Substitutions in a nanobody against an Aquimarina carbohydrate-binding domain-containing protein

The target is a carbohydrate-binding domain-containing protein from Aquimarina, possibly a single domain of it: MPTIIEHYEHKLNEAKARLKKASIAVSTKNTGIEWPEFNEASKHLLICERQLAVSKNEEYADVIDFPVVWDVGAPLPHLFMNDHKAYLLFYVRSVDPNWDGTYTTIVDTASDKATSLALVEFEYCTSAKLGSPNDEVFEGHPLYGKGLELYAPLQIINSNWIKEIKKINSVHTNYNADNWKNTKHFFFGFHDSIFECIADSFKVELHQTSFRSLMQIVCQKLVR

The starting nanobody, numbered sequentially along the chain rather than by an antibody scheme, is: EVKLVESGGGLVQPGGSLRLSCAASGSISDFLVIGWYRQTPGKQRDLVADILINGKPDYGDSVKGRFTISRDNTKNTVYLQMNSLKPEDTAVYYCYGLLSGSEEYWGQGTQVTVSS

The predicted pose of the binder on its target:
Amino acid sequence: MPTIIEHYEHKLNEAKARLKKASIAVSTKNTGIEWPEFNEASKHLLICERQLAVSKNEEYADVIDFPVVWDVGAPLPHLFMNDHKAYLLFYVRSVDPNWDGTYTTIVDTASDKATSLALVEFEYCTSAKLGSPNDEVFEGHPLYGKGLELYAPLQIINSNWIKEIKKINSVHTNYNADNWKNTKHFFFGFHDSIFECIADSFKVELHQTSFRSLMQIVCQKLVR
Amino acid sequence: EVKLVESGGGLVQPGGSLRLSCAASGSISDFLVIGWYRQTPGKQRDLVADILINGKPDYGDSVKGRFTISRDNTKNTVYLQMNSLKPEDTAVYYCYGLLSGSEEYWGQGTQVTVSS
Repeated sequence: MPTIIEHYEHKLNEAKARLKKASIAVSTKNTGIEWPEFNEASKHLLICERQLAVSKNEEYADVIDFPVVWDVGAPLPHLFMNDHKAYLLFYVRSVDPNWDGTYTTIVDTASDKATSLALVEFEYCTSAKLGSPNDEVFEGHPLYGKGLELYAPLQIINSNWIKEIKKINSVHTNYNADNWKNTKHFFFGFHDSIFECIADSFKVELHQTSFRSLMQIVCQKLVR
Repeated sequence: EVKLVESGGGLVQPGGSLRLSCAASGSISDFLVIGWYRQTPGKQRDLVADILINGKPDYGDSVKGRFTISRDNTKNTVYLQMNSLKPEDTAVYYCYGLLSGSEEYWGQGTQVTVSS
């Protein structure tokens, strides 16, 4: 009789085969009707990855609620942080009502033109990083194959990074593990970089202003 | 030590319904996976349905759309609602659970017989 873990390993292998078949169909037939199955197979693979990680009590990524979808091509995330506060600023998806499908709008962070921006404040942020990999080498991320996906807001469950931070803090004579019960590991995959942080929660503000103007507001928030 | 006890099996006509219960002696919220397997004589046990610790259910292909798994954490009980029963659903149904450290627990089983 297969073990419970062997059952989920088999499901993952079937999901990989399904996606491989769907990928071939998209690349060889190119009629457009192949994309719904490719998208469903991709989504199913992520579900199977997460199920296996859960059954092994391992680290995995799960999708969280988030009020916006960021710009896929040029989100241009900026991290503003000091010892007490952490802010992440990026472009969100907008539809140009005058776009006729024949041109691409160039994003310029130095422009005074108003655009759709998200400002995320992370509460009780203890660590953050913004950097490699980009979307082309995403498979090199240690959590690849554990339900990780680009262009989605994720939480990492059973986070090894949280365990490491708790271990560091455990040398303190007054260490209390209950102070870490609400600590979360957030993962935001962008086009050119990954943002990850350890924090209790976040708040999202949506702005219609220039990138430069919002950066100035964030600098004032950091001082205070 | 955790014990799992099934109930609710019996004889039912094709097209009928049954609800199985699995009561745990400990908290069911601690299981990484908890649910149901079934065994037909001369065959291996097959997955029927389970619930992962993240709250997501999973179903075997032959029961999708007909069976529904649920849990009541206050009663430490997992339920299997079986609708539109067919003769091929005749089996011994086992409650099972997986804890961290790869510890598997199994109930004694309850007989479900679907026959006219």

All structures and binding effects described here are computed, not measured.

1. What does L32→R in the nanobody's CDR1 do? The design scores below the starting sequence, which remains the parent. L32 rests against target N57, whereas the arginine variant cannot be placed on the target with confidence. A long, charged side chain may be a poor replacement for leucine beside this target loop.

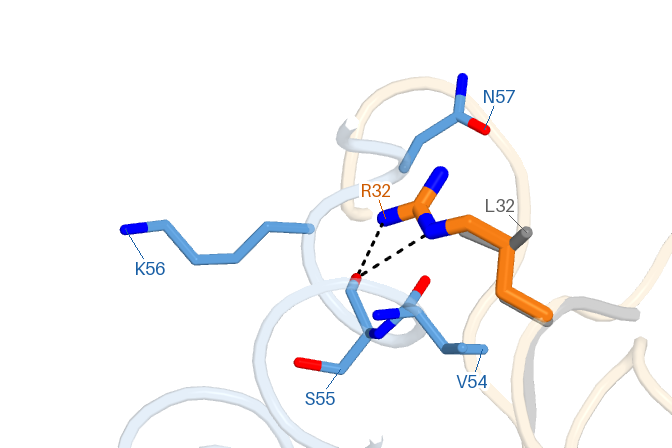
L32→R near target V54, S55, K56 and N57, with the old side chain gray, the new one orange and target residues blue. Each close-up shows one of several predicted models, with close polar atoms joined by dashes; the discussion ignores those that don't recur across predictions.

2. How does G101→P in CDR3 compare with the parent sequence? It is predicted to bind more tightly. Glycine makes no lasting contact, while proline lies against target K56 and N57, where a helix runs into a loop. The ring adds nonpolar surface and probably stiffens CDR3, apparently outweighing the loss of contact between nanobody V33 and target I4. P101 is carried forward.

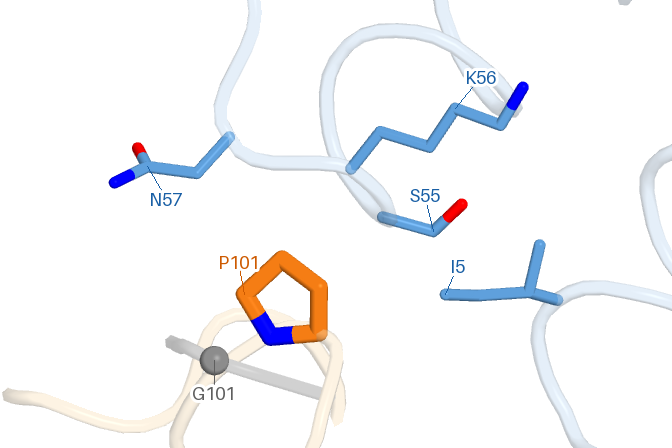
G101→P with target I5, S55, K56 and N57, the old binder laid onto the new pose.

3. What follows from L52→V in CDR2? The modelled interaction gets much weaker. L52 packs against Q51 and V54 on a target helix, but with valine no reliable pose emerges. Valine is shorter and branches next to the backbone, so it may fail to reach that surface. Leucine stays.

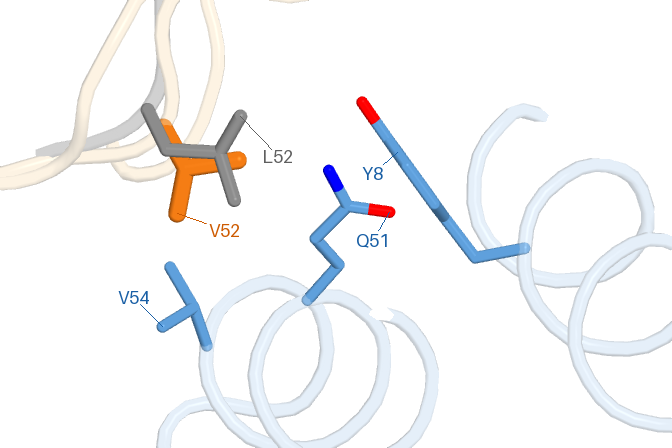
L52→V with target Y8, Q51 and V54, the variant laid onto the earlier pose.

4. What is the effect of P57→I, also in CDR2? It is predicted to destabilize the complex greatly and is discarded. Nanobody P57 has no consistent target partner, so lost contacts do not explain why the variant's placement becomes uncertain. Proline may help hold this part of CDR2 in shape.

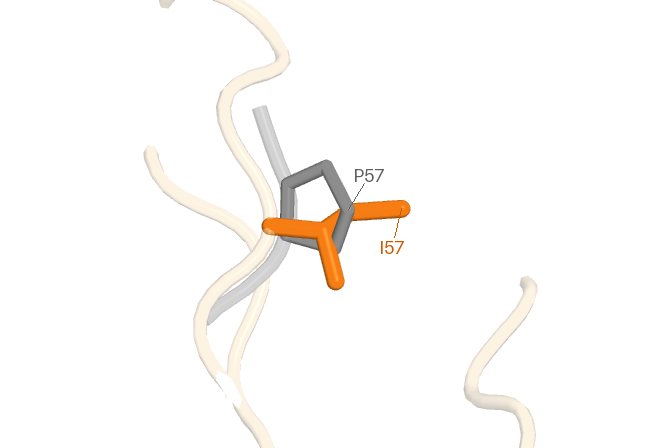
P57→I, laid onto the earlier pose, with no target residue close enough to draw.

5. How does E104→G in CDR3 fare? It scores far below the parent sequence. E104 lies against target T3 and I4 and hydrogen-bonds to the I4 backbone, while the glycine variant has no dependable docking arrangement. Removing the side chain gives up those contacts and may also loosen CDR3. Glutamate is retained.

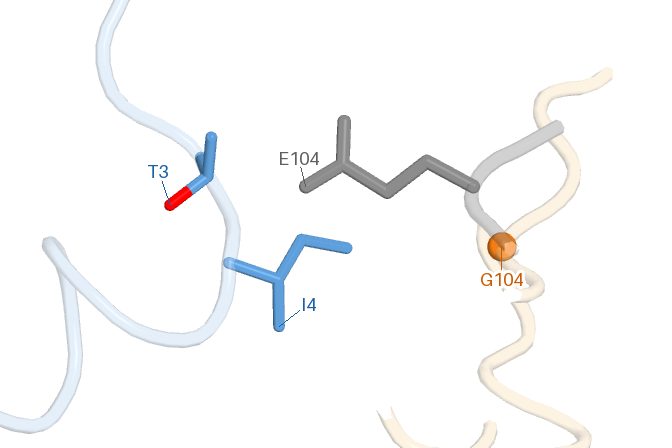
E104→G beside target T3 and I4.

6. What happens with L32→I in CDR1? The design is a much poorer predicted binder and is set aside. Leucine's contact with target N57 again gives way to an uncertain pose. Isoleucine matches leucine in size and nonpolar character, which suggests that side-chain shape matters here.

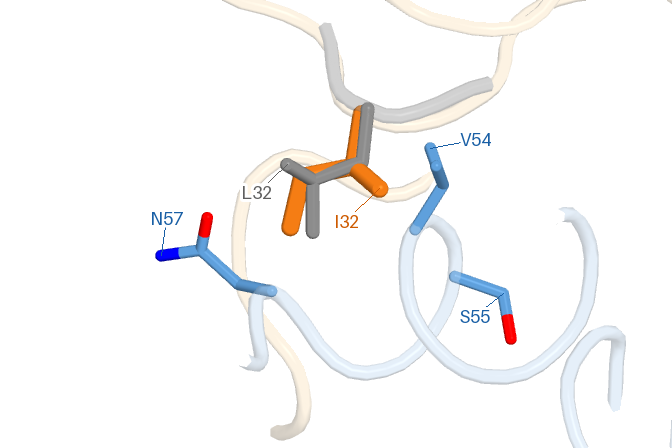
L32→I near target V54, S55 and N57.

7. Where does I53→S in CDR2 leave the design? The modelled interaction gets stronger, and this becomes the parent sequence. Both isoleucine and serine only graze target V54, but nanobody N54 now packs against that valine and nanobody V33 regains target I4. A small, neutral polar residue may let its neighbors settle closer to the target.

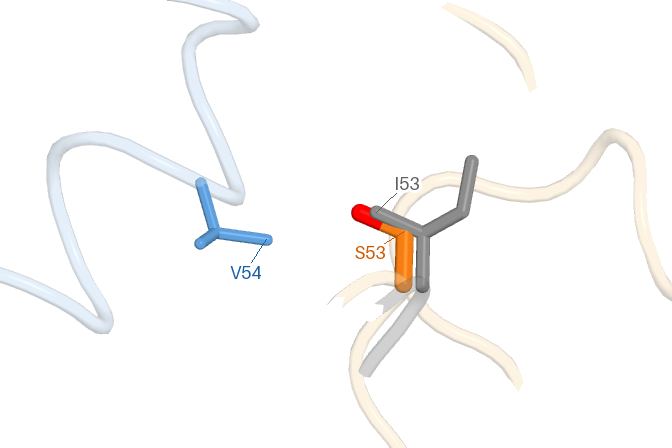
I53→S beside target V54.

8. What comes of K56→Y in the nanobody's CDR2? It is predicted to bind more weakly. The lysine forms a salt bridge with D62 on a target strand, whereas tyrosine leans on target I47. The new nonpolar contact seems not to repay the lost charge pairing, and lysine is kept.

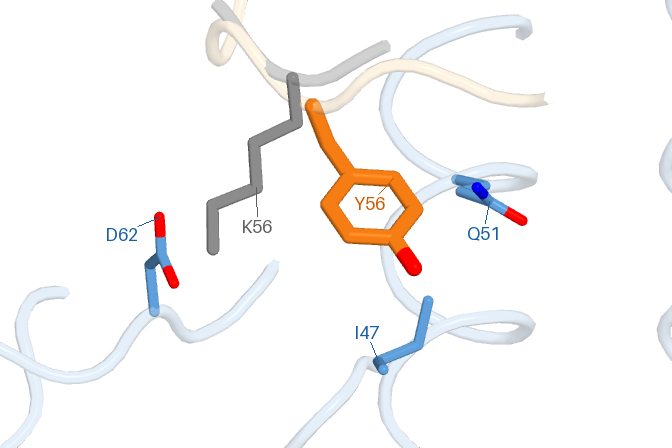
K56→Y with target I47, Q51 and D62.

9. How does D58→Y in CDR2 perform? It scores below the parent sequence and is dropped. Aspartate hydrogen-bonds to target Y8 and forms a salt bridge with target K11; tyrosine instead packs against target I47 and Q51. Nanobody N54 trades its contact with target V54 for a hydrogen bond to target Y60, and nanobody V33 loses target I4. The bulky ring may disturb the surrounding fit.

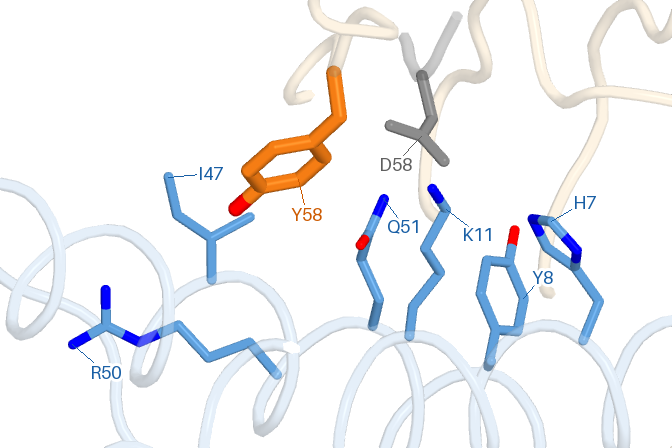
D58→Y with target H7, Y8, K11, I47, R50 and Q51.

10. And what does D58→P do at the same position? It is predicted to stabilize the complex and joins P101 and S53 in the parent sequence. Proline gives up the bonds to target Y8 and K11 and rests against Y8 instead, so the salt bridge appears dispensable. In the nanobody framework, Q44 now touches target M1 and hydrogen-bonds to its backbone, and L47 reaches target I4, while E104 in CDR3 loses its packing and hydrogen bond with I4. A compact, rigid ring may suit this spot and let the framework sit more snugly.

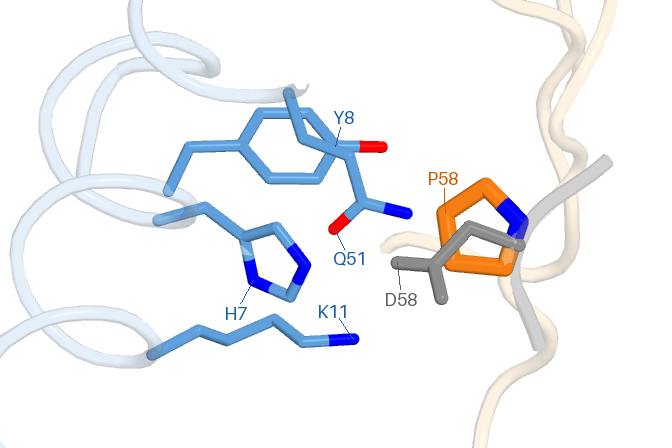
D58→P with target H7, Y8, K11 and Q51.

11. With proline at position 58, what does the nanobody's K56→Y do? The design is a poorer predicted binder, so lysine stays. Tyrosine exchanges the salt bridge with target D62 for packing on target I47 and R50, and nanobody Q44 loses its hydrogen bond to target M1. The same result in two backgrounds suggests that the charge pair is useful.

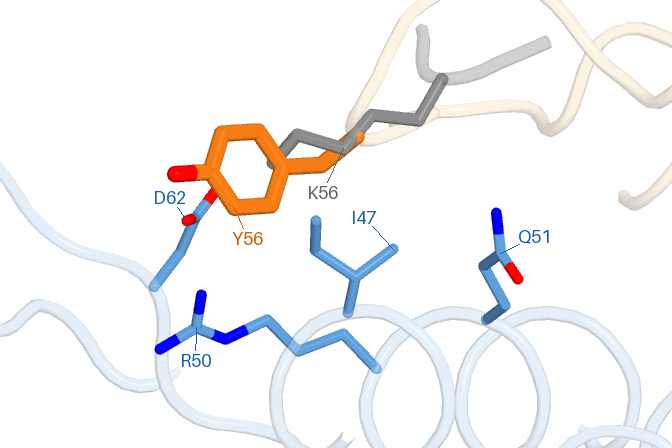
K56→Y with target I47, R50, Q51 and D62.

12. What is the result of S102→D in CDR3? It is predicted to destabilize the complex substantially and is not kept. Neither serine nor aspartate holds a contact with the target, yet the nanobody shifts and its L98 comes away from target I4. The cause is probably indirect, perhaps an effect of the added charge on the loop's shape.

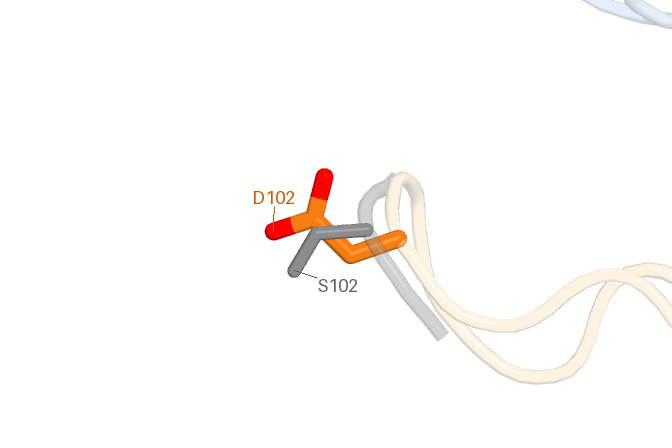
S102→D, with no target residue near enough to show.

13. How does S53→D in CDR2 compare? It is predicted to bind far more weakly, and serine remains. Serine just brushes target V54, whereas the aspartate variant has no trustworthy pose. A negative charge may be costly so close to nonpolar valine, where a neutral hydroxyl is tolerated.

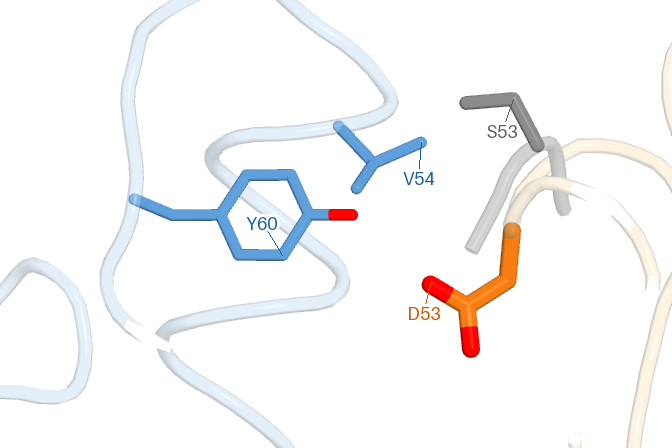
S53→D near target V54 and Y60.

14. What does L32→K in CDR1 bring? It scores well below the parent sequence and is discarded. Leucine sits against target N57, but with lysine the nanobody's position is unresolved. Arginine, isoleucine and lysine all trail leucine, pointing to a preference for its particular shape rather than simply for an uncharged residue.

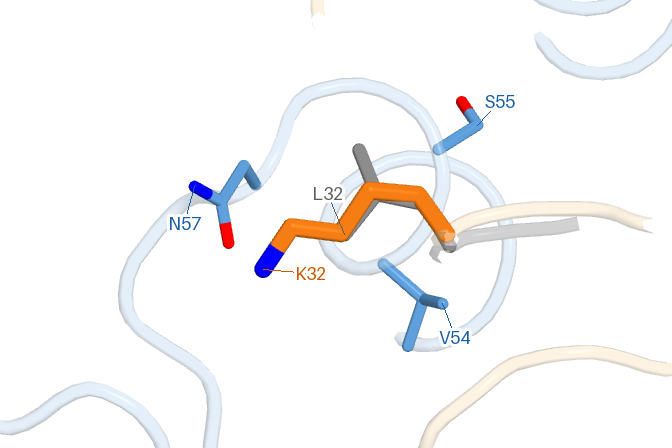
L32→K with target V54, S55 and N57, the variant laid onto the earlier pose.

15. What happens with Y96→F at the base of CDR3? The modelled interaction gets much weaker, so tyrosine is retained. Both rings pack against target I4, but the surroundings change. Nanobody V33 moves from target I4 to Y8, and nanobody Q44 loses its packing and hydrogen bond with target M1. New contacts from nanobody Y37 to target I4 and nanobody E104 to target T3 apparently do not compensate. The hydroxyl may help orient the interface, although no target partner for it is evident.

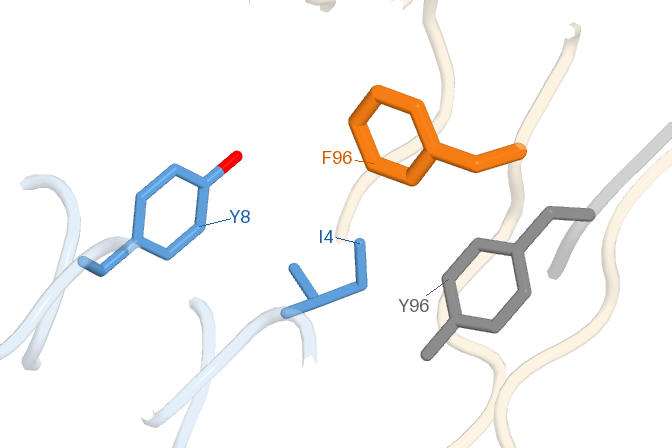
Y96→F with target I4 and Y8.

The best design overall is design 10, carrying I53→S/D58→P/G101→P. It scores far above the starting nanobody, with a moderately confident predicted interface. Its sequence is: EVKLVESGGGLVQPGGSLRLSCAASGSISDFLVIGWYRQTPGKQRDLVADILSNGKPPYGDSVKGRFTISRDNTKNTVYLQMNSLKPEDTAVYYCYGLLSPSEEYWGQGTQVTVSS

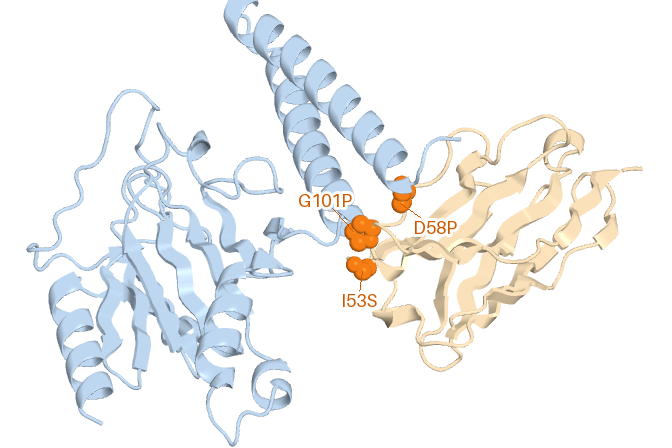
The whole final complex, with the target pale blue, the nanobody pale orange and side chains that differ from the start as orange spheres.

The predictions favor a binder that covers the target's N-terminus and two neighboring helices, largely through packing. Target I4 is the hub, met by nanobody V33, L47, Y96 and L98, with V33 and L98 also touching target S55. Target M1 is held by framework Q44, R45 and W106, and target Y8 accepts a hydrogen bond from nanobody D50 while packing against L52 and P58. Of these, positions 52, 58 and 96 have been varied, and they favor leucine, proline and tyrosine respectively.

Around target V54 through N57, the predictions favor leucine at nanobody position 32, small neutral serine at 53 and proline at 101. They also favor a lysine at nanobody position 56 to pair with target D62, and keeping nanobody P57 and E104. They disfavor positive charge at nanobody position 32, aspartate at 53 or 102, and tyrosine at 56 or 58. Even seemingly mild substitutions such as L32→I, L52→V and Y96→F carry a large predicted cost against this target.